The target is a NIPSNAP domain-containing protein, and the sequence used here may cover only one domain of it. Its binding site is a mostly helical surface bordered by strands, with acidic, basic and hydrophobic patches.

Target sequence: MPVIFEVLQYTLKKGTGHQFHSVMLNESIPLHVECGLKVVNFGNSLDNSDKYFLIRSFSDIGTMEQKLESFYASDKWRNGPRTAIVSMIEESHRVLLDEFNF

Starting antibody Fv: VH: QVQLVQSGAEVKKPGASVKVSCKASGYTGTGYQMHWVRQAPGQGLEWMGYISPYGTIKKYNEKFKGKATMTSDTSASTAYMELSSLRSDDTAVYYCARYDLFPDEFDYWGQGTTVTVSS VL: DIVMTQSPSTLSASVGDRVTITCKASQSVGNWLAWYQQKPGKAPKLLISDTSNLMSGVPSRFSGSGSGTEFTLTISSLQPDDFATYFCQQYYNEPLTFGQGTKLEIK

Backbone model:
């Protein structure tokens, strides 16, 4: 079955890139792992720390929809890193890819 | 610029059905839920439910189970809501609204589709 | 279902007035509350999310406050463009529910 890759690009509020990464590294990514979401990679853009990427993978579209909806509805997300993360994001863009050689 | 364009007004007799469409235009992605909200004449807003972009998740307000059926066609960037066994109290404006799971907000609304049910 | 009750149902005011609209929830919704503006024949427009987070492009005369079961939308100095119907909406639990609306009319 083809693997689905979700590529997210965030534009962050000016000057928040390092703080955002700290929340991702210490709170959001560990919570993803705990909730069974596969994070392929994440980090600040090399040429602008206020640009950020997150890549997640899923076995199929249905699994992606179920896992993401469950994750963002969970108490651990809503009472955990959500407020900090949402406050730093100005824009979000999303691309879904099927089988790709990275 | 993202825009949600709904199908035109409908006049139906009791017992008929109607299918309202909601087409996303612009560079809208497929990562949002499509919600349906109705507003009876002179009344407030009622949430009817939502469909996920690929249609693998559908949730209905219990009030509208059996009345409303939501579907989507991702290749056409279009969501649909069908109302069955129409009654006069189904007369309302029906809105589609795009809901971003993150950060949990309705960022775009359709212009509304007026459905009138009269004998 | 979480019932959202707005007061007043109708509010008459003049340009320049400060107005306040209240929304009460039948049980706690935390801060998961939004405010919408709706003009006749048009879809609702989101003004405020997360109780007090002003949406981009919304004038700063709009503000929101509250938590739990009681919430307030305030317009500090009414402008002609502000005469509309206002709705609160909770998104704490499904079904998502709206207040019955407050019609803001010119005095």
């Amino acid at each position: 079955m083809p693997v689905i890759f979700e590529v997210l690009q965030y534009t962050l509020k000016k000057g928040t890139g390092h703080q955002f990464h700290s929340v991702m590294l210490n709170e959001s990514i560990p919570l993803h792992v705990e909730c069974g979401l596969k994070v392929v990679n994440f980090g600040n853009s090399l040429d602008n720390s206020d640009k950020y990427f997150l890549i997640r993978s899923f076995s199929d579209i249905g699994t992606m929809e179920q896992k993401l909806e469950s994750f963002y509805a969970s108490d651990k997300w809503r009472n955990g890193p959500r407020t900090a993360i949402v406050s730093m994001i100005e824009e979000s863009h999303r691309v879904l890819l099927d089988e790709f050689n990275f | 610029q993202v825009q949600l364009v709904q199908s035109g007004a409908e006049v139906k007799k009791p017992g008929a059905s109607v299918k309202v469409s909601c087409k996303a235009s612009g560079y809208t992605g497929t990562g949002y839920q499509m919600h349906w909200v109705r507003q009876a004449p002179g009344q407030g807003l009622e949430w009817m439910g939502y469909i996920s972009p690929y249609g693998t998740i559908k949730k209905y307000n219990e009030k509208f189970k059996g009345k409303a059926t939501m579907t989507s066609d991702t290749s056409a960037s279009t969501a649909y809501m069908e109302l069955s066994s129409l009654r006069s109290d189904d007369t309302a404006v029906y809105y589609c609204a795009r809901y971003d799971l993150f950060p949990d907000e309705f960022d775009y609304w359709g212009q509304g589709t007026t459905v009138t049910v009269s004998s | 279902d979480i019932v959202m009750t707005q007061s007043p149902s109708t509010l008459s005011a003049s340009v320049g007035d400060r107005v306040t609209i209240t929304c009460k929830a039948s049980q706690s919704v935390g801060n998961w509350l939004a405010w919408y503006q709706q003009k006749p024949g048009k879809a609702p427009k989101l003004l405020i999310s997360d109780t007090s987070n002003l949406m981009s492009g919304v004038p700063s005369r709009f503000s929101g406050s509250g938590s739990g079961t009681e919430f307030t939308l305030t317009i500090s100095s009414l402008q002609p463009d502000d005469f509309a119907t206002y709705f609160c909406q909770q998104y704490y639990n499904e079904p998502l529910t709206f207040g019955q609306g407050t019609k803001l009319e010119i005095k």

Binder residues carry the prefix VH or VL and are numbered sequentially along each chain; residues without a prefix belong to the target. The parent is the best design so far. All structures and outcomes here are computed, and none comes from an assay.

## Variant 1

Does VH T56R/I57R impair binding to the target?

Yes, predicted binding is impaired. In CDR-H2, VH T56 rests against G62 and hydrogen bonds to E65, whereas arginine only grazes them. VH R57 keeps the isoleucine's contacts and adds a salt bridge to E69, but VH Y54 loses L96. Complementary charge apparently cannot make up for the lost fit.

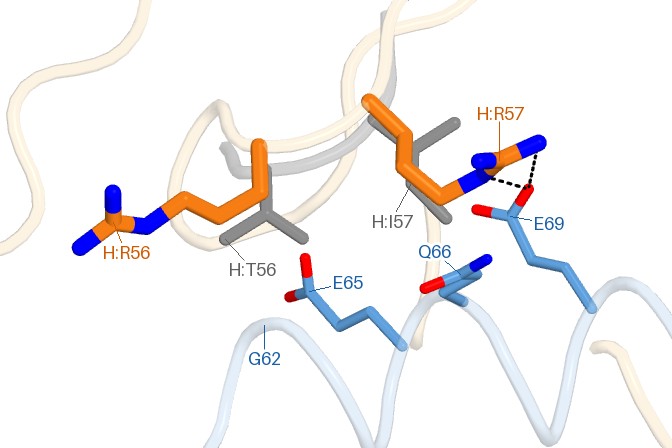
VH T56R/I57R beside G62, E65, Q66 and E69, with old side chains gray, new ones orange and target residues blue. The close-ups each come from a single predicted structure, whose polar contacts are dashed; some don't hold up in repeat predictions, and the text doesn't count them.

## Variant 2

What happens to binding in the VH Q33T/Y54N variant?

It is predicted to fall sharply. In the parent, VH Q33 hydrogen bonds to E69, and the VH Y54 ring lies against I61, E65 and L96. Shorter side chains may fail to reach these partners, but the variant cannot be placed reliably, so its contacts are unknown.

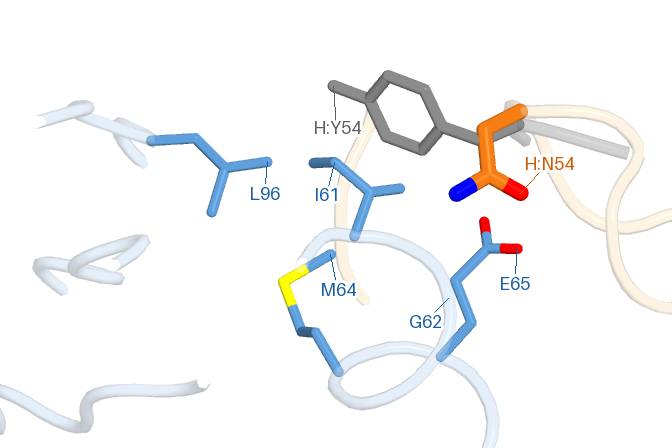
VH Y54N, overlaid on the parent's pose, near I61, E65 and L96.

## Variant 3

Would you agree that VH T30E/VL W32Q binds better than the parent?

No, it is modelled as about equal. VH 30 stays at the margin. VL W32 lies against R78 and R82, while glutamine contacts only R78, with a hydrogen bond. A new salt bridge from VL D50 to R78 may help offset two lost backbone hydrogen bonds to these arginines.

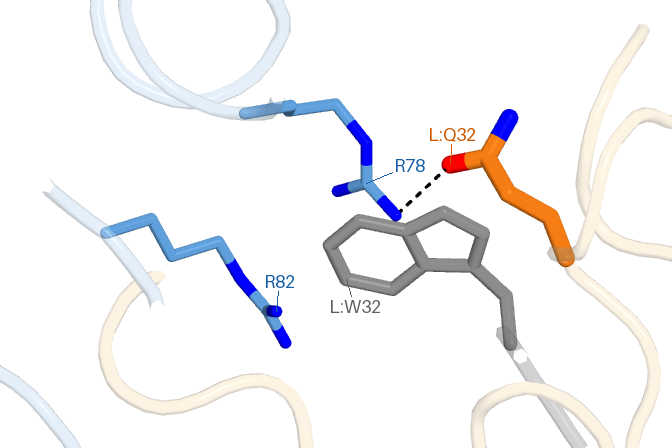
VL W32Q beside R78 and R82.

## Variant 4

Is it true that VH Y50D/Y54S would favor binding?

No, it is expected to disfavor binding. Aspartate gives up the hydrogen bond and packing of VH Y50 with E69, and may be repelled by it. VH S54 hydrogen bonds to E65 but lacks the ring that covers I61 and L96. The binder shifts, and VH Q33 and VH T56 lose contacts too, despite some new packing elsewhere.

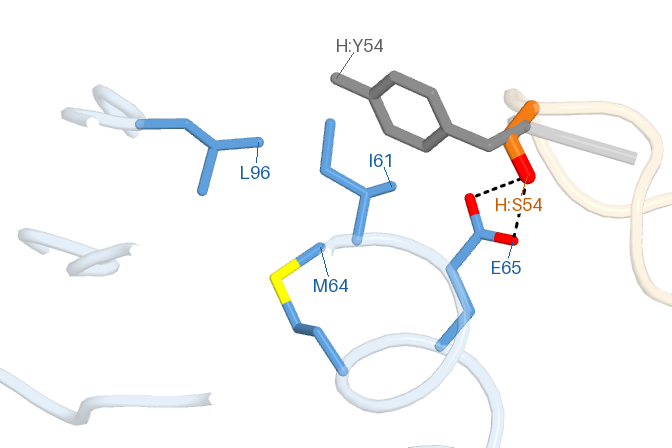
VH Y54S among I61, M64, E65 and L96.

## Variant 5

I need a binder at least as good as the parent. Does VH S52K/VL D50T clear that bar?

No, the prediction falls far short. The mutations remove a serine that hydrogen bonds to E65 and an aspartate that pairs with R82. Lysine may be too long for the serine's space, though there is no dependable pose to confirm this.

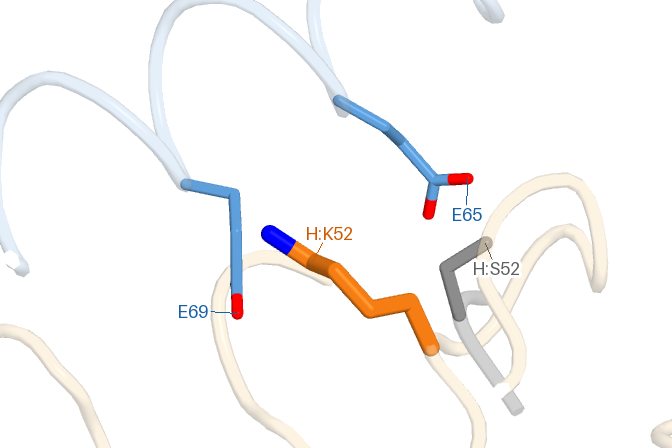
VH S52K near E65 and E69.

## Variant 6

Does VH G55H/L101A represent an improvement in binding?

No, it is a predicted regression. VH 55 only brushes E65 either way, while alanine loses the contact of VH L101 with E69. Packing also disappears between VH Y50 and E69 and between VH F102 and I85, and acidic VL E94 comes close to E69. Looser packing and repulsion could both contribute.

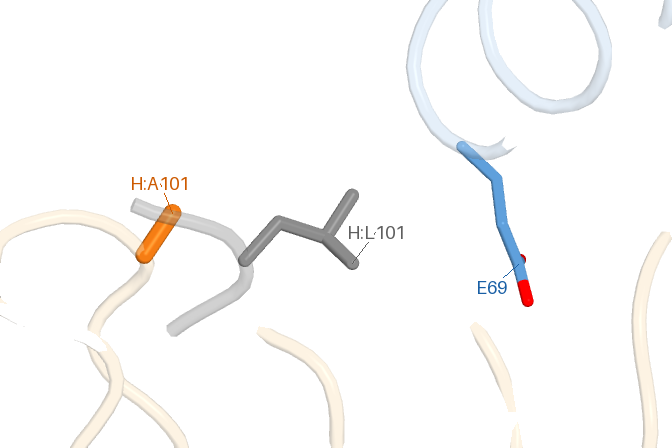
VH L101A beside E69.

## Variant 7

Does VH G31R/VL W32E weaken binding?

Yes, computed binding is weaker. Where glycine hardly reaches the target, VH R31 hydrogen bonds to S92 and lies against R94. VL E32 trades the tryptophan's packing on R78 and R82 for a salt bridge to R78. Losing the ring, or placing a positive charge beside R94, may outweigh the new bonds.

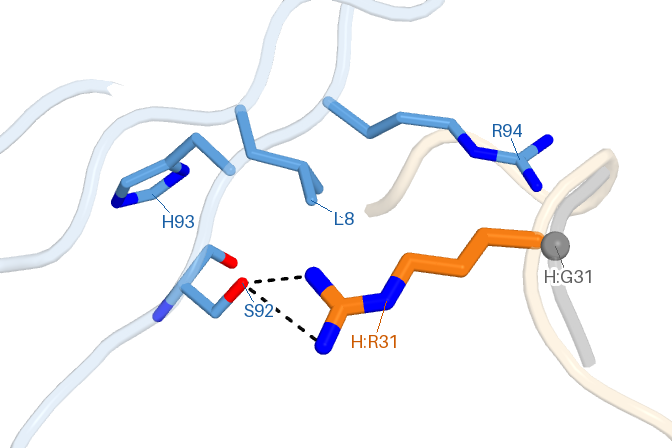
VH G31R near S92, H93 and R94.

## Variant 8

How does binding respond to VH Y54R/I57M?

It is expected to drop steeply. VH R54 still touches E65 but loses I61, L96 and its backbone hydrogen bond. VH M57 keeps E69 and lets go of E65 and Q66. The binder moves, and hydrogen bonds from VH S52 and the VH T56 backbone to E65 break, suggesting that this loop depends on a precise fit.

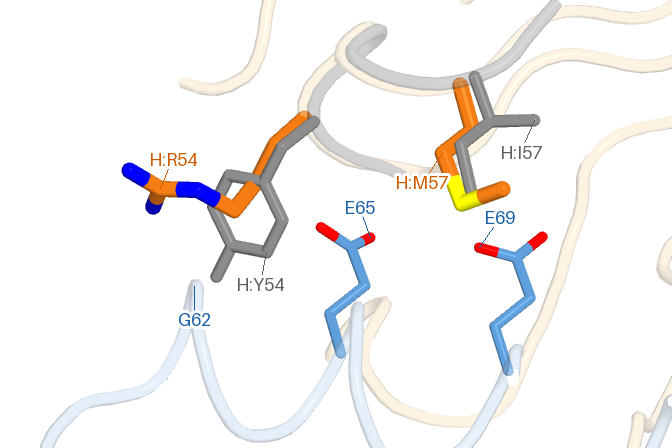
VH Y54R/I57M near G62, E65 and E69, with the parent overlaid on the new pose.

## Variant 9

Is it fair to call VH S52K/VL D50Q a better binder than the parent?

No, it is predicted to bind far worse. The side chains that bond to E65 and R82 are again replaced, and no reliable pose emerges. Both variants containing VH S52K also lose VL D50, so neither change can be blamed alone.

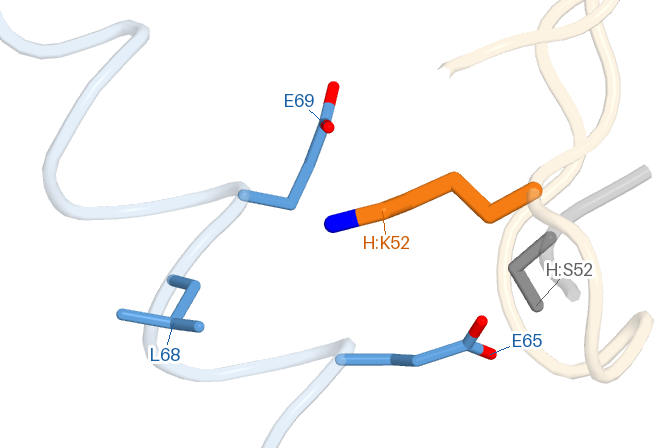
VH S52K near E65, L68 and E69.

## Variant 10

True or false: would VH G31E/VL Y91H favor binding?

False; modelled binding is essentially unaffected. VH E31 settles against R94 more fully than glycine but forms no salt bridge, and VL 91 remains peripheral near R78. VH Y50 and VH L101 lose their packing against E69, which may cancel any gain.

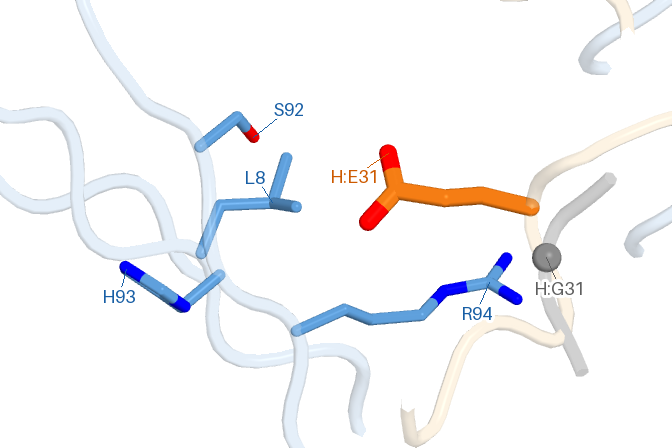
VH G31E near S92, H93 and R94.

## Variant 11

Does VH Y54K/G55Y at least match the parent?

No, its predicted binding is far poorer. Lysine removes the ring that covers I61, E65 and L96, and tyrosine adds bulk where a glycine skirts E65. Either could disturb CDR-H2, but the variant's placement is too uncertain to tell.

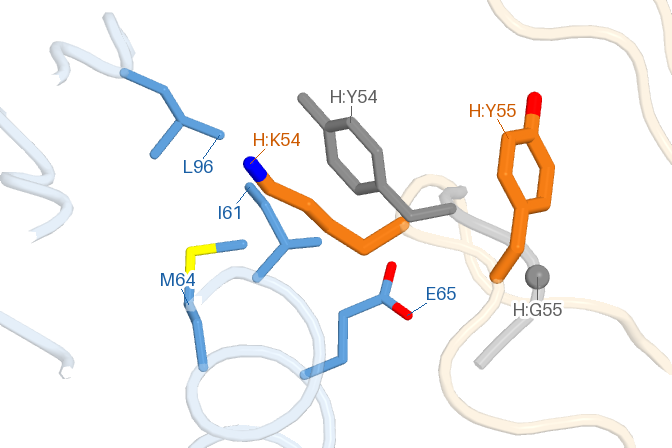
VH Y54K/G55Y, superimposed on the parent's pose, near I61, M64, E65 and L96.

## Variant 12

Is VH P53S/VL W32F an improvement?

Yes, predicted binding improves, and this variant becomes the parent. Unlike proline, serine has a backbone NH to donate, and VH 53 goes from grazing E65 to forming a backbone hydrogen bond with it. VL F32 preserves the aromatic contact with R78 and R82. VH L101 gains L68, while VH P103 loses its backbone bond to R82. The E65 bond is a plausible cause, though the two mutations are not tested apart.

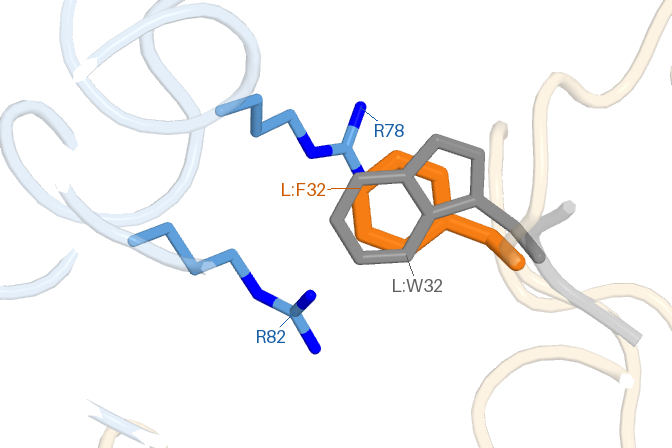
VL W32F beside R78 and R82.

## Variant 13

Does VH Y32Q/VL N31S impair binding?

No, binding is predicted to stay intact, and the parent is kept. VH 32 has no lasting target contact before or after, and VL S31 only just reaches R82. Their marginal positions may explain the tolerance, although VH T30 loses a backbone hydrogen bond to R94.

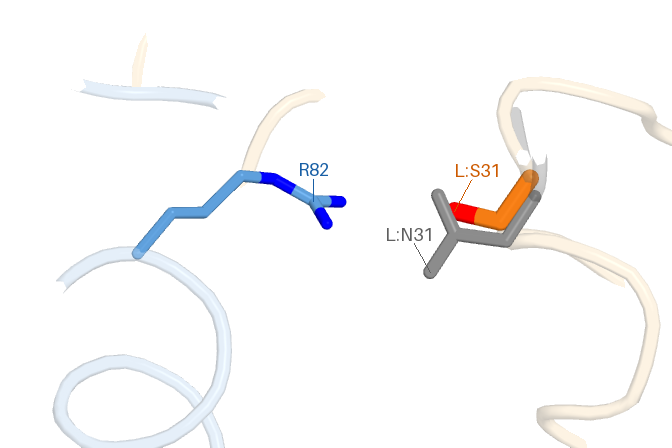
VL N31S near R82.

## Variant 14

What happens to binding with VH F102L/E105R?

It goes up in the prediction, and both CDR-H3 mutations are carried forward. VH L102 stays against Y72, W77, I85 and I89, gives up Y10 and V86, and gains a backbone hydrogen bond to R94. Where glutamate makes little contact, VH R105 hydrogen bonds to the backbone of I89 and E90. VH T30, VH Y32 and VH D100 also gain contacts, so the benefit may come from a broader interface.

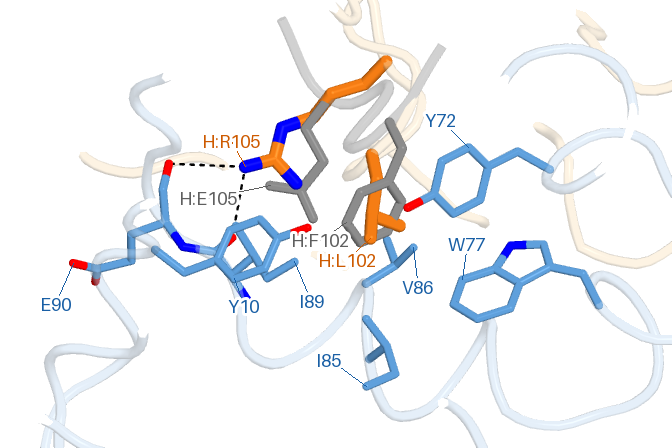
VH F102L/E105R near Y72, W77, I85, I89 and E90.

## Variant 15

Would you agree that VH D100T/VL Y91F outperforms the parent?

No, computed binding is about equal, so the parent stands. Threonine loses the salt bridge of VH D100 to R94 and its hydrogen bond to S92, while VL 91 still only skims R78 and R82. Other bonds to R94 vanish too, and VH L102 gains Y10. The contacts do not explain why these losses cost so little.

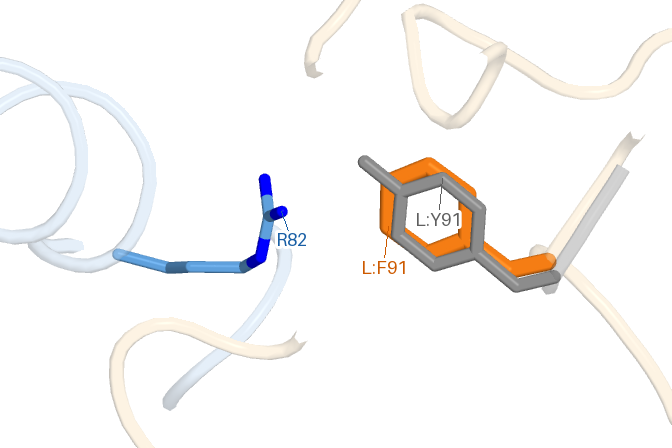
VL Y91F near R82.

## Variant 16

Is it true that VH P103F/D104E would favor binding?

Yes, it is predicted to, and this variant becomes the parent. VH F103 keeps the proline's contacts with V86 and I89 and restores the backbone hydrogen bond to R82. VH E104 forms salt bridges with both R78 and R82, where the shorter aspartate reaches only R82. CDR-H1 gains packing against E6, R94 and V95, although a few contacts elsewhere go. Greater hydrophobic surface and longer reach may both help.

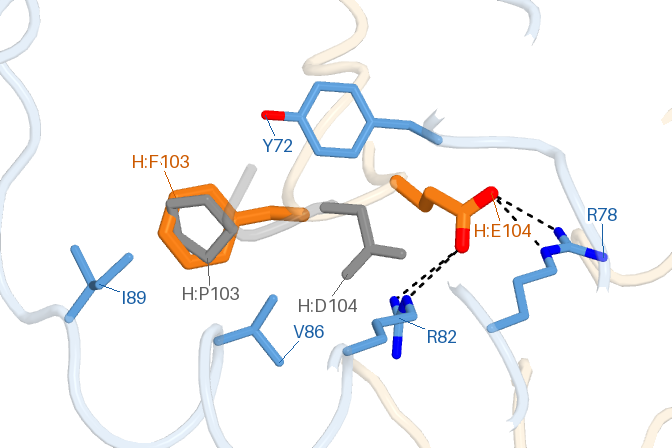
VH P103F/D104E near R78, R82, V86 and I89.

## Variant 17

If I need to match the parent, does VH Q33S/VL Y91L qualify?

Yes, it matches the parent in predicted binding, without replacing it. Serine loses the hydrogen bond of VH Q33 to E69, and CDR-H1 sheds contacts with R94 and V95, so these appear dispensable here. VL 91 keeps its bond to R78, which uses the binder's backbone and needs no tyrosine ring.

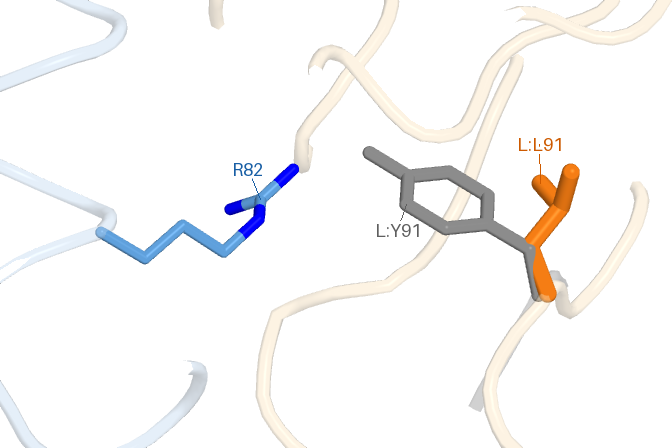
VL Y91L near R82.

## What does this target want from a binder?

The best design carries VH P53S/F102L/P103F/D104E/E105R and VL W32F. It is predicted to bind far better than the start, with a confidently modelled interface.

Final sequence: VH: QVQLVQSGAEVKKPGASVKVSCKASGYTGTGYQMHWVRQAPGQGLEWMGYISSYGTIKKYNEKFKGKATMTSDTSASTAYMELSSLRSDDTAVYYCARYDLLFERFDYWGQGTTVTVSS VL: DIVMTQSPSTLSASVGDRVTITCKASQSVGNFLAWYQQKPGKAPKLLISDTSNLMSGVPSRFSGSGSGTEFTLTISSLQPDDFATYFCQQYYNEPLTFGQGTKLEIK

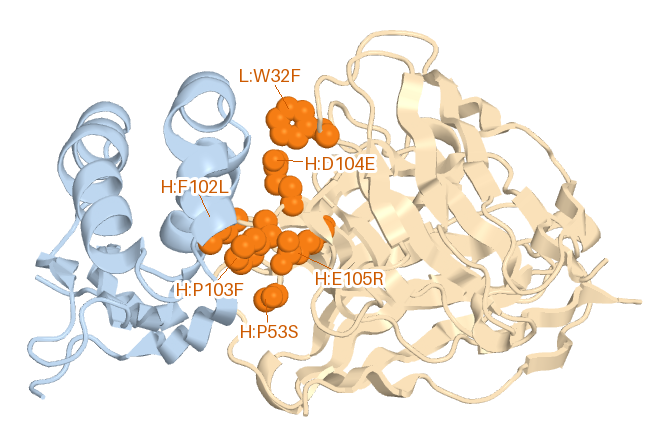
The final complex, with the target pale blue, the binder pale orange and side chains that differ from the start as orange spheres.

Every variant changes two residues, so preferences at single positions are inferences. At the acidic helix, the predictions favor a close-fitting, neutral CDR-H2. Small polar VH S52, VH S53 and VH T56 surround E65 with side-chain or backbone hydrogen bonds, aromatic VH Y54 covers I61, M64 and L96, and hydrophobic VH I57 lies along E65, Q66 and E69.

In CDR-H3, they favor hydrophobic side chains at VH 101 to 103, against L68, Y72, W77, V86 and I89, along with arginine at VH 105. Around R78 and R82, they favor acids at VH 104 and VL 50 and an aromatic ring at VL 32, though glutamine there is tolerated. CDR-H1 and VH D100 extend the interface to R94, an edge that seems more forgiving.

The predictions argue against putting lysine or arginine into CDR-H2 merely because the facing helix is acidic. They also disfavor every variant that replaces VH Y54 or VL D50, puts an acid at VH 50 or VL 32, or trims VH L101 to alanine. On this surface, a new salt bridge appears useful only when the packing around it survives.